The target is a PRC-barrel domain-containing protein from Bacillota.

Target sequence (residues given without a prefix): MIKISDLRVREVINIVDGRRLEPVKDIDLDLTKGYLSALVLPGQNHFFRGFFGREDEIIVPWEKIIKIGVDVILVELGNGV

Starting antibody Fv (heavy chain H: and light chain L:, each numbered sequentially): VH: EVQLVESGGGLVQPDGSLRLSCAVSGYSSFGGITWNWIRQAPGKGLEWVASVKTPSTIYYNPSVKGRITISRDDSKNTFYLQMNSLRAEDTAVYYCARNLEDFIGFTFEVWGQGTLVTVSS VL: DIQLTQSPSSLSASVGDRVTITCRASQSVKFDGYTDFNWYQQKPGKAPKLLIYADSILQSGVPSRFSGSGSGTDFTLTISSLQPEDFATYYCQQDGIYSATFGQGTKVEIK

This is the structural model for those sequences.
């Protein structure tokens, strides 16, 4: 069973550029199929944009989650994230 | 308790085709899990063959690329290995396996009992 | 292109002995710090059984006499006090980014 609290403590690394991303904020589930459909990562908050912060979130679809390991989550995100 | 049962093995001629099935029972979620095929030639070691994460996210051992196709049918809790252009070196026991629960990766926690494929002339 | 070489290919030992099996990768893999190694036990006529994952984490139900260690290209499975039920072939396996690779296996026989 995957708990969001267990995911939040793991480092998120984009394997395309080797950068460490912000920790997992939330998850999306496909309740019909019973699986994790996406990770939700925080976006860059700006004072002016904090009012609409949810629009800045980064969505990592299931197919772009390359590995969920003990200490790390590897994702494959393209340019523009 | 999760159980995996392979079927579809048997004797096949060189250049023939065979479709293996892995039926999954005992666990409520089939989605969100990566499913795998591993084979073992008689008297030899283990060799990873293929893995299916989603219908469009699939990984193959380069040694089988272009001849072997993995697929899944979530409505039947079953995944498959379609093997074409079979050769003598494809003779092996074929195991299906589920990845470690709560992990994405290539760690094979639950295994079936295997089905034998024999390619002989 | 990664190959895993296990040493020794076979060994004989007495009950109570400390047994060490090594696994060496032929080259480093991309993102070395994120590639894990697993160990499996296989008895004749049976499917493999996961013993250790993520280099050193013991799978549930596996006796504490089994341990794993290592880093980089060199990994070790240790049985601290060999028992009669430990007669088996042991495989290391690399949990890669897009693939899995197994070692050739090590047969452990009890004297």
């Amino acid at each position: 069973m995957i708990k969001i609290s267990d995911l939040r403590v793991r480092e998120v690394i984009n394997i395309v550029d080797g950068r460490r991303l912000e920790p997992v904020k939330d998850i999306d589930l496909d309740l019909t199929k019973g699986y994790l459909s996406a990770l939700v990562l925080p976006g860059q908050n700006h004072f002016f944009r904090g009012f609409f912060g949810r629009e800045d979130e980064i969505i990592v679809p299931w197919e772009k989650i390359i590995k969920i390991g003990v200490d790390v989550i590897l994702v494959e995100l393209g340019n523009g994230v | 308790e999760v159980q995996l049962v392979e079927s579809g093995g048997g004797l096949v001629q060189p250049d023939g085709s065979l479709r293996l099935s892995c039926a999954v029972s005992g666990y409520s979620s089939f989605g969100g899990i990566t499913w795998n095929w591993i084979r073992q030639a008689p008297g030899k070691g283990l060799e990873w063959v293929a893995s299916v994460k989603t219908p469009s996210t699939i990984y193959y051992n380069p040694s089988v690329k272009g001849r072997i196709t993995i697929s899944r049918d979530d409505s039947k809790n079953t995944f498959y290995l379609q093997m074409n252009s079979l050769r003598a070196e494809d003779t092996a026991v074929y195991y299906c396996a589920r990845n470690l629960e709560d992990f994405i990766g290539f760690t094979f926690e639950v295994w079936g009992q295997g089905t034998l494929v024999t390619v002989s002339s | 292109d990664i190959q895993l070489t296990q040493s020794p290919s076979s060994l004989s030992a007495s009950v109570g002995d400390r047994v060490t099996i090594t696994c060496r990768a032929s080259q480093s893999v991309k993102f070395d710090g994120y590639t894990d190694f697993n160990w499996y036990q296989q008895k004749p006529g049976k499917a493999p059984k996961l013993l250790i994952y993520a280099d050193s984490i013991l799978q549930s139900g596996v006796p504490s006499r089994f341990s794993g260690s290592g880093s980089g290209t060199d990994f070790t499975l240790t049985i601290s006090s060999l028992q009669p039920e430990d007669f088996a072939t042991y495989y290391c396996q690399q949990d890669g980014i897009y693939s899995a690779t197994f070692g050739q296996g090590t047969k452990v026989e009890i004297k």

All structures and binding effects here are model predictions, and experiments might tell a different story.

Problem: The first round makes H:K53R, in CDR-H2. What does exchanging one positive side chain for another do?

Solution: Predicted affinity rises. Like the lysine, the arginine lies against target W62 and hydrogen-bonds to the backbone of W62 and I65. Its guanidinium group may suit those backbone oxygens better. Nearby, H:T54 trades side-chain packing for a backbone hydrogen bond to W62, and L:A54 gains contact with V70. The mutation is carried forward.

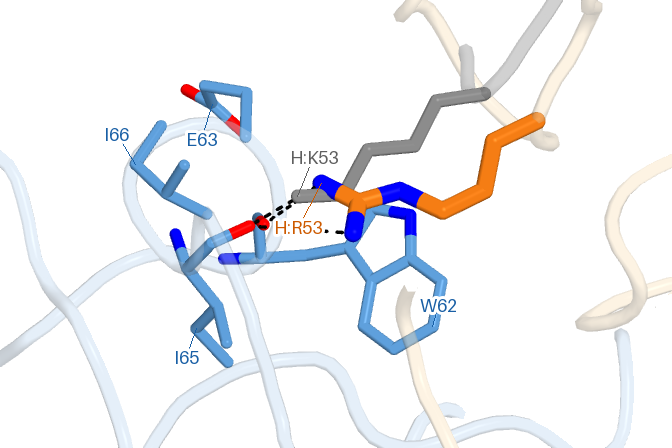
H:K53R is shown with target W62, E63, I65 and I66, with the old side chain gray, the new one orange and target residues blue. Only one of the repeated predictions is pictured each time, with dashes for its possible hydrogen bonds; some don't hold up in repeat predictions, and the text doesn't count them.

Problem: How does the best design so far respond to H:F103W/L:T35D, in CDR-H3 and CDR-L1?

Solution: The variant is expected to be a weaker binder. The tryptophan keeps the phenylalanine's contacts with the target's G69–V70 loop and extends to K67, but L:A54 loses V70. L:D35, despite its negative charge, only grazes K67, as the threonine did. The larger ring may fit the loop less well, though either mutation could be responsible.

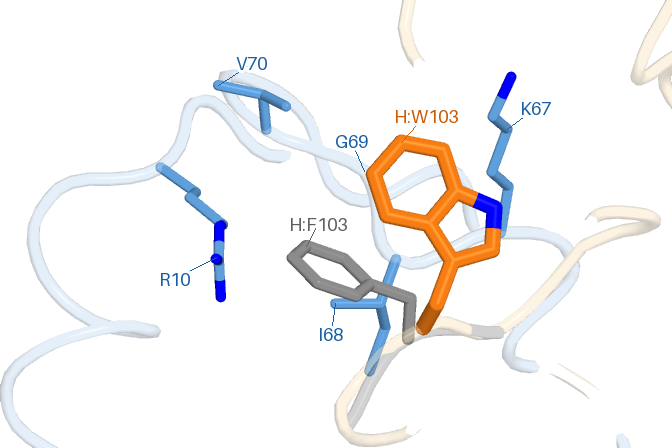
H:F103W is shown with target R10, K67, I68, G69 and V70.

Problem: What comes of H:G32W/H:F103H, which adds a large ring to CDR-H1 and puts a polar one in CDR-H3?

Solution: Predicted affinity stays about level. The glycine hardly reached W62, whereas the tryptophan settles against target I2, L36 and W62. The histidine, meanwhile, loosens the phenylalanine's hold on G69 and V70. A hydrophobic gain may be cancelling a loss, and neither mutation is kept.

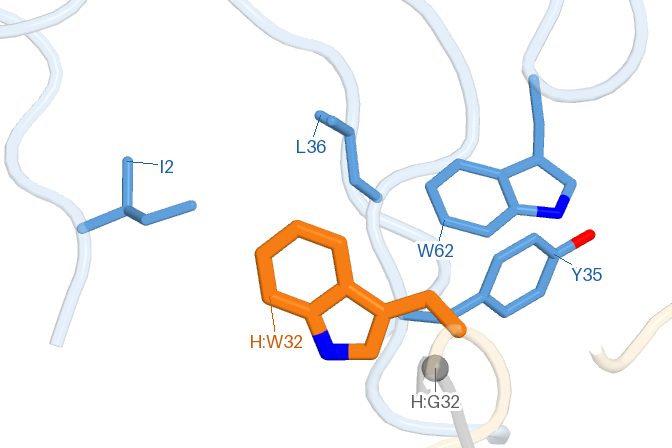
H:G32W is shown with target I2, Y35, L36 and W62.

Problem: With H:P55F/L:F31N, CDR-H2 gains a phenylalanine and CDR-L1 gives one up. Where does that leave the design?

Solution: There is little change in predicted binding. H:F55 touches target K33 and Y35, where the proline touched Y35 and W62, and H:S56 picks up E63. The asparagine gives up the phenylalanine's contacts with I15 and G18, and the salt bridge from L:D36 to K67 disappears. Gains and losses may balance, and the pair is set aside.

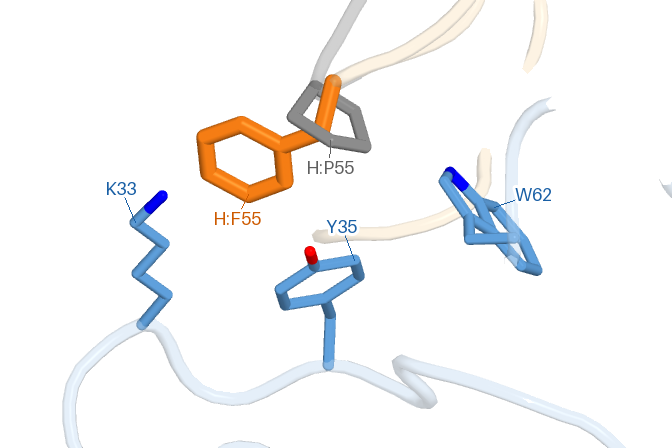
H:P55F is shown with target K33, Y35 and W62.

Problem: Suppose both CDR3 loops receive a tryptophan, through H:D102W/L:I97W. What follows?

Solution: Predicted affinity falls sharply. H:D102 rested against target M1 and I2 and hydrogen-bonded to the M1 backbone. Its replacement loses that bond and lies against I2, L7 and L36. L:W97 presses on I66 and L74, which the isoleucine only brushed. Elsewhere, H:T54 loses its bond to W62, and L:Y34 loses both its bond to K67 and its contact with L74. One or both rings probably gain their contacts by disturbing the surrounding fit.

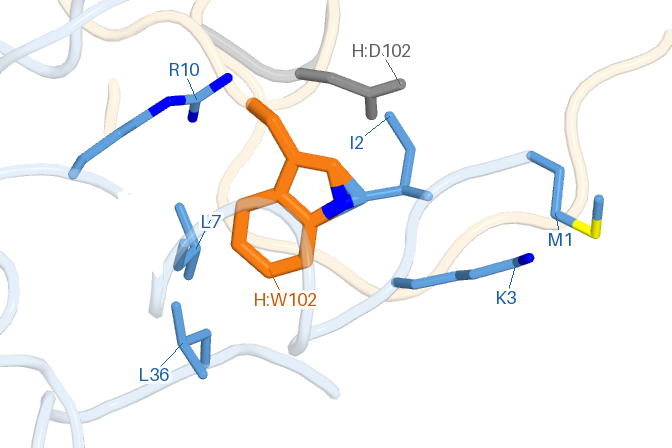
H:D102W is shown with target M1, I2, K3, L7, R10 and L36.

Problem: Does the single mutation L:F31V, which shrinks a hydrophobic side chain in CDR-L1, make a difference?

Solution: The design is expected to bind about as well as before. The phenylalanine covered target I15 and G18, while the valine meets I13 and L74. One hydrophobic contact seems able to stand in for another here. The phenylalanine stays.

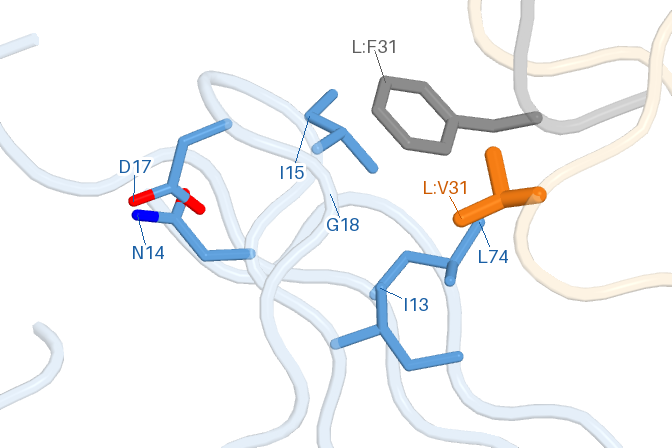
L:F31V is shown with target I13, N14, I15, D17, G18 and L74.

Problem: What happens when the CDR-H3 tryptophan is paired with a CDR-H2 mutation, in H:P55V/H:D102W?

Solution: This variant is expected to be a much weaker binder. It cannot be placed reliably on the target, so the fate of the proline's contacts with Y35 and W62, and the aspartate's with M1 and I2, is unknown. Both rounds containing H:D102W fare badly, which casts suspicion on it, although neither tests it alone.

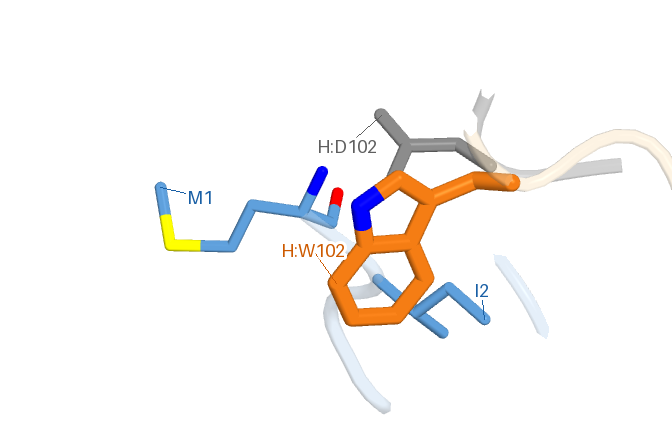
H:D102W is shown with target M1 and I2, with the variant laid onto the earlier design's pose.

Problem: How does H:D102Y/L:F31S fare, with a tyrosine in CDR-H3 and a small polar residue in CDR-L1?

Solution: Predicted affinity falls. The tyrosine still touches target M1 and I2 but lacks the aspartate's hydrogen bond to the M1 backbone. The serine leaves I15 and G18 without finding another lasting partner, and L:A54 slips off V70. This round alone cannot apportion the loss.

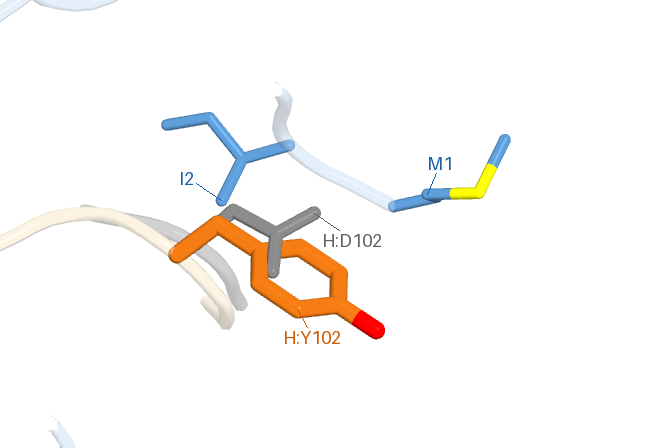
H:D102Y is shown with target M1 and I2.

Problem: And what does H:D102Y do by itself?

Solution: Again a weaker binder is predicted. The tyrosine touches only I2, the bond to M1 is gone, and L:A54 once more loses V70. This mutation is therefore enough to cause a decline. The cause could be the missing bond, the lost charge or the bulk of a ring beside the target's N-terminus.

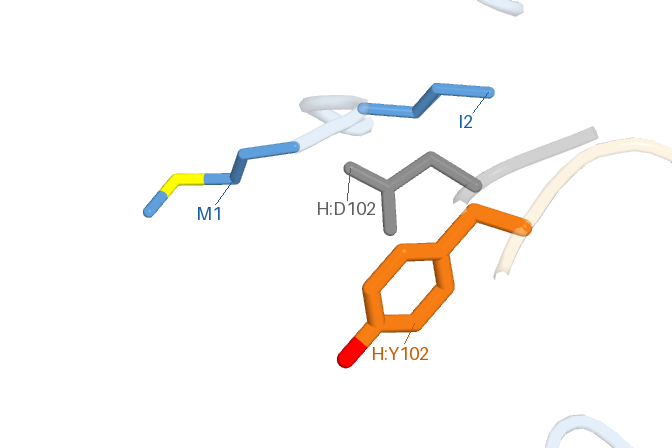
H:D102Y, made alone, is shown with target M1 and I2.

Problem: Consider H:T54P/H:F103L, a proline in CDR-H2 and a leucine in CDR-H3. Which way does the prediction move?

Solution: The variant is expected to be a stronger binder. The proline preserves the threonine's backbone hydrogen bond to target W62, and the leucine covers G69 and V70 as the phenylalanine did. L:Y34 even loses its bond to K67, so the contacts do not explain the gain. Proline may steady its loop, or leucine may fit more comfortably. Both mutations join H:K53R in the best design so far.

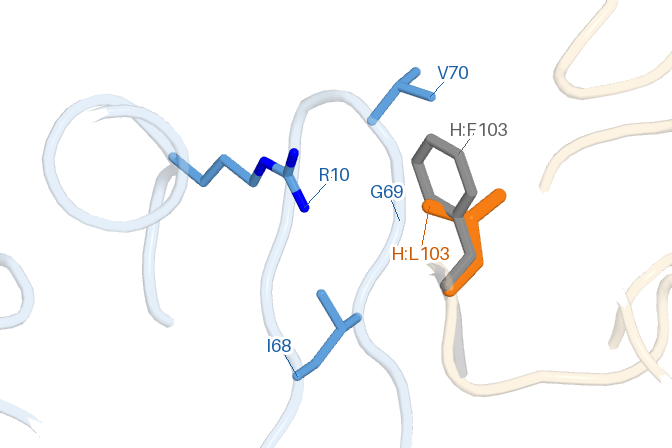
H:F103L is shown with target R10, I68, G69 and V70.

Problem: From this new base, what is the effect of H:L103V/L:I97R in the two CDR3 loops?

Solution: Predicted affinity drops steeply, and no trustworthy arrangement of the complex emerges. Valine may be too short to replace the leucine against G69 and V70. Arginine brings a long, charged side chain to a position that only skimmed the hydrophobic target residues I15, I66 and L74. Either explanation is plausible, and neither is established.

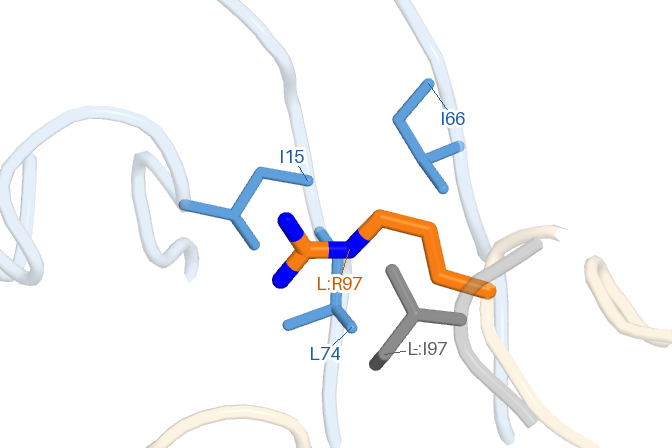
L:I97R is shown with target I15, I66 and L74, with the variant laid onto the earlier design's pose.

Problem: H:D102G/L:F31I removes a side chain from CDR-H3 and puts an isoleucine in CDR-L1. What is the result?

Solution: Predicted binding is essentially unchanged. The glycine gives up the aspartate's hydrogen bond and contact with target M1, and only brushes I2, R10 and I68. The isoleucine touches I13 and I15 in place of I15 and G18. Since the bond and charge can go at little apparent cost, bulk becomes the likelier reason for the earlier trouble at H:102. Neither mutation is adopted.

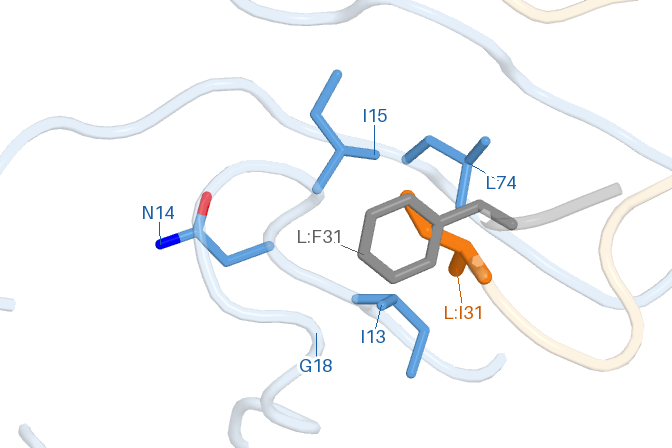
L:F31I is shown with target I13, N14, I15, G18 and L74.

Problem: In CDR-H2, H:R53Q substitutes a shorter, neutral side chain that can still donate hydrogen bonds. How does it compare?

Solution: Predicted affinity falls. The glutamine scarcely reaches target W62 and I65, and the arginine's bonds to their backbone are lost. H:P54 and H:P55 gain contact with W62, but this does not make up the difference. Taken with the lysine, the result suggests that this site wants a long, positive donor, so the arginine remains.

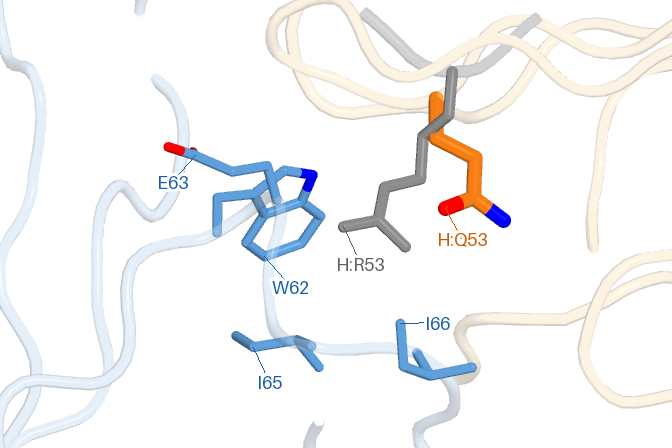
H:R53Q is shown with target W62, E63, I65 and I66.

Problem: What does L:F31I contribute when made alone?

Solution: It leaves predicted affinity about where it was. This time the isoleucine holds no consistent contact with the target, letting go of I15 and G18, while H:L103 gains I68. The ring at L:31 thus appears dispensable. The result also suggests that H:D102G was tolerated in its own right, rather than rescued by its partner. The best design so far is unchanged.

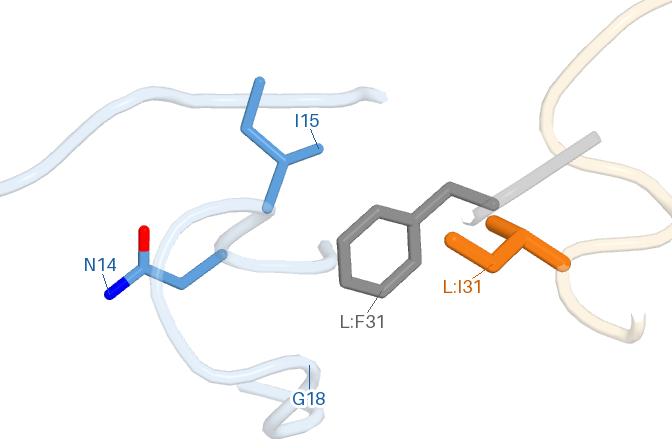
L:F31I is shown with target N14, I15 and G18.

Problem: H:F30Y/H:T57V adds a hydroxyl to CDR-H1 and takes one from CDR-H2. What does this do?

Solution: A stronger binder is expected. The phenylalanine only skirted target G34, whereas the tyrosine lies against K33. The valine makes firmer contact with E63 than the threonine did. Both target residues are charged, but the new contacts are packing, presumably against the carbon portions of their side chains. The two mutations share the credit and are carried forward together.

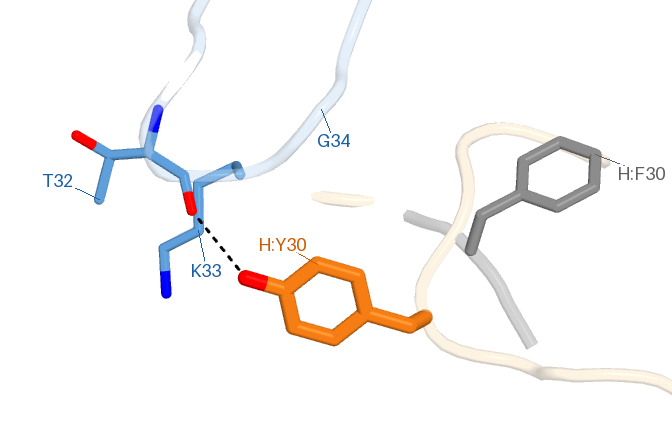
H:F30Y is shown with target T32, K33 and G34.

Problem: What happens with H:Y30F/L:F31I, which reverses the CDR-H1 mutation and revisits the CDR-L1 isoleucine?

Solution: Predicted affinity holds roughly steady. H:F30 lies against target K33 just as the tyrosine did. L:I31 retains only I15, where the phenylalanine in this background reached I13, I15 and G18. The tyrosine's hydroxyl therefore seems unnecessary, which points to H:T57V as the likelier source of the previous gain, though it is never tested alone. This pair is not kept.

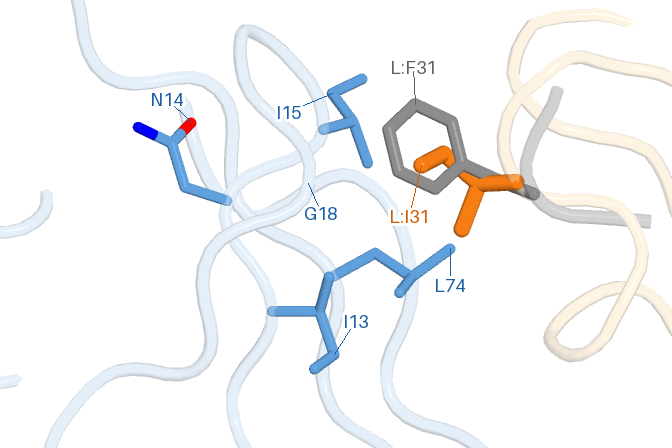
L:F31I is shown with target I13, N14, I15, G18 and L74.

The best design overall carries H:F30Y/H:K53R/H:T54P/H:T57V/H:F103L, with the light chain unchanged. It is predicted to bind far more strongly than the starting design, with moderate confidence in the modelled interface.

Final sequence: VH: EVQLVESGGGLVQPDGSLRLSCAVSGYSSYGGITWNWIRQAPGKGLEWVASVRPPSVIYYNPSVKGRITISRDDSKNTFYLQMNSLRAEDTAVYYCARNLEDLIGFTFEVWGQGTLVTVSS VL: DIQLTQSPSSLSASVGDRVTITCRASQSVKFDGYTDFNWYQQKPGKAPKLLIYADSILQSGVPSRFSGSGSGTDFTLTISSLQPEDFATYYCQQDGIYSATFGQGTKVEIK

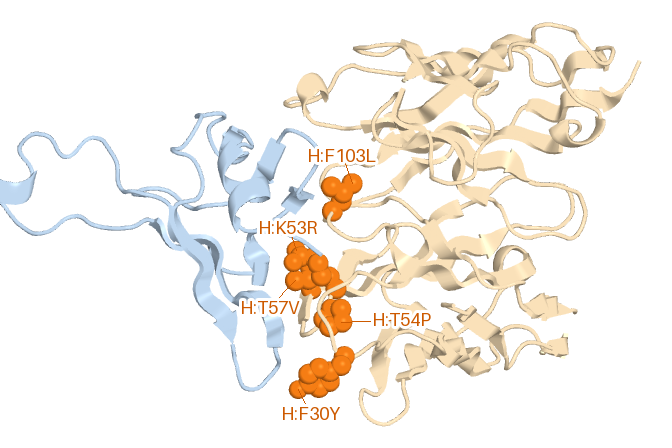
The whole final complex is shown with the target pale blue, the binder pale orange and the side chains that differ from the start as orange spheres.

What, then, does this target want? The predictions favor a long, positive donor at H:53, with arginine the best of those tried, to reach the backbone of target W62 and I65. Around it they favor proline at H:54, valine at H:57 against E63, and an aromatic ring at H:30 against K33. At the G69–V70 loop they favor a medium-sized hydrophobic residue, leucine, at H:103. The support for H:54, H:57 and H:103 comes from paired mutations.

Several positions that are never mutated also carry the modelled interface. H:I104 lies against W62, K67 and I68 and bonds to the I68 backbone, while H:R72 hydrogen-bonds to Y35. L:D36 and L:D95 form salt bridges with K67, L:Y34 covers I13, V72 and L74, L:A54 and L:I57 meet V70, and L:Y98 bonds to E76.

L:31 is permissive, and H:102 appears to accept a small residue, either aspartate or glycine. The predictions argue against large aromatic rings at H:102 and glutamine at H:53. Less certainly, they discourage tryptophan or valine at H:103 and tryptophan or arginine at L:97.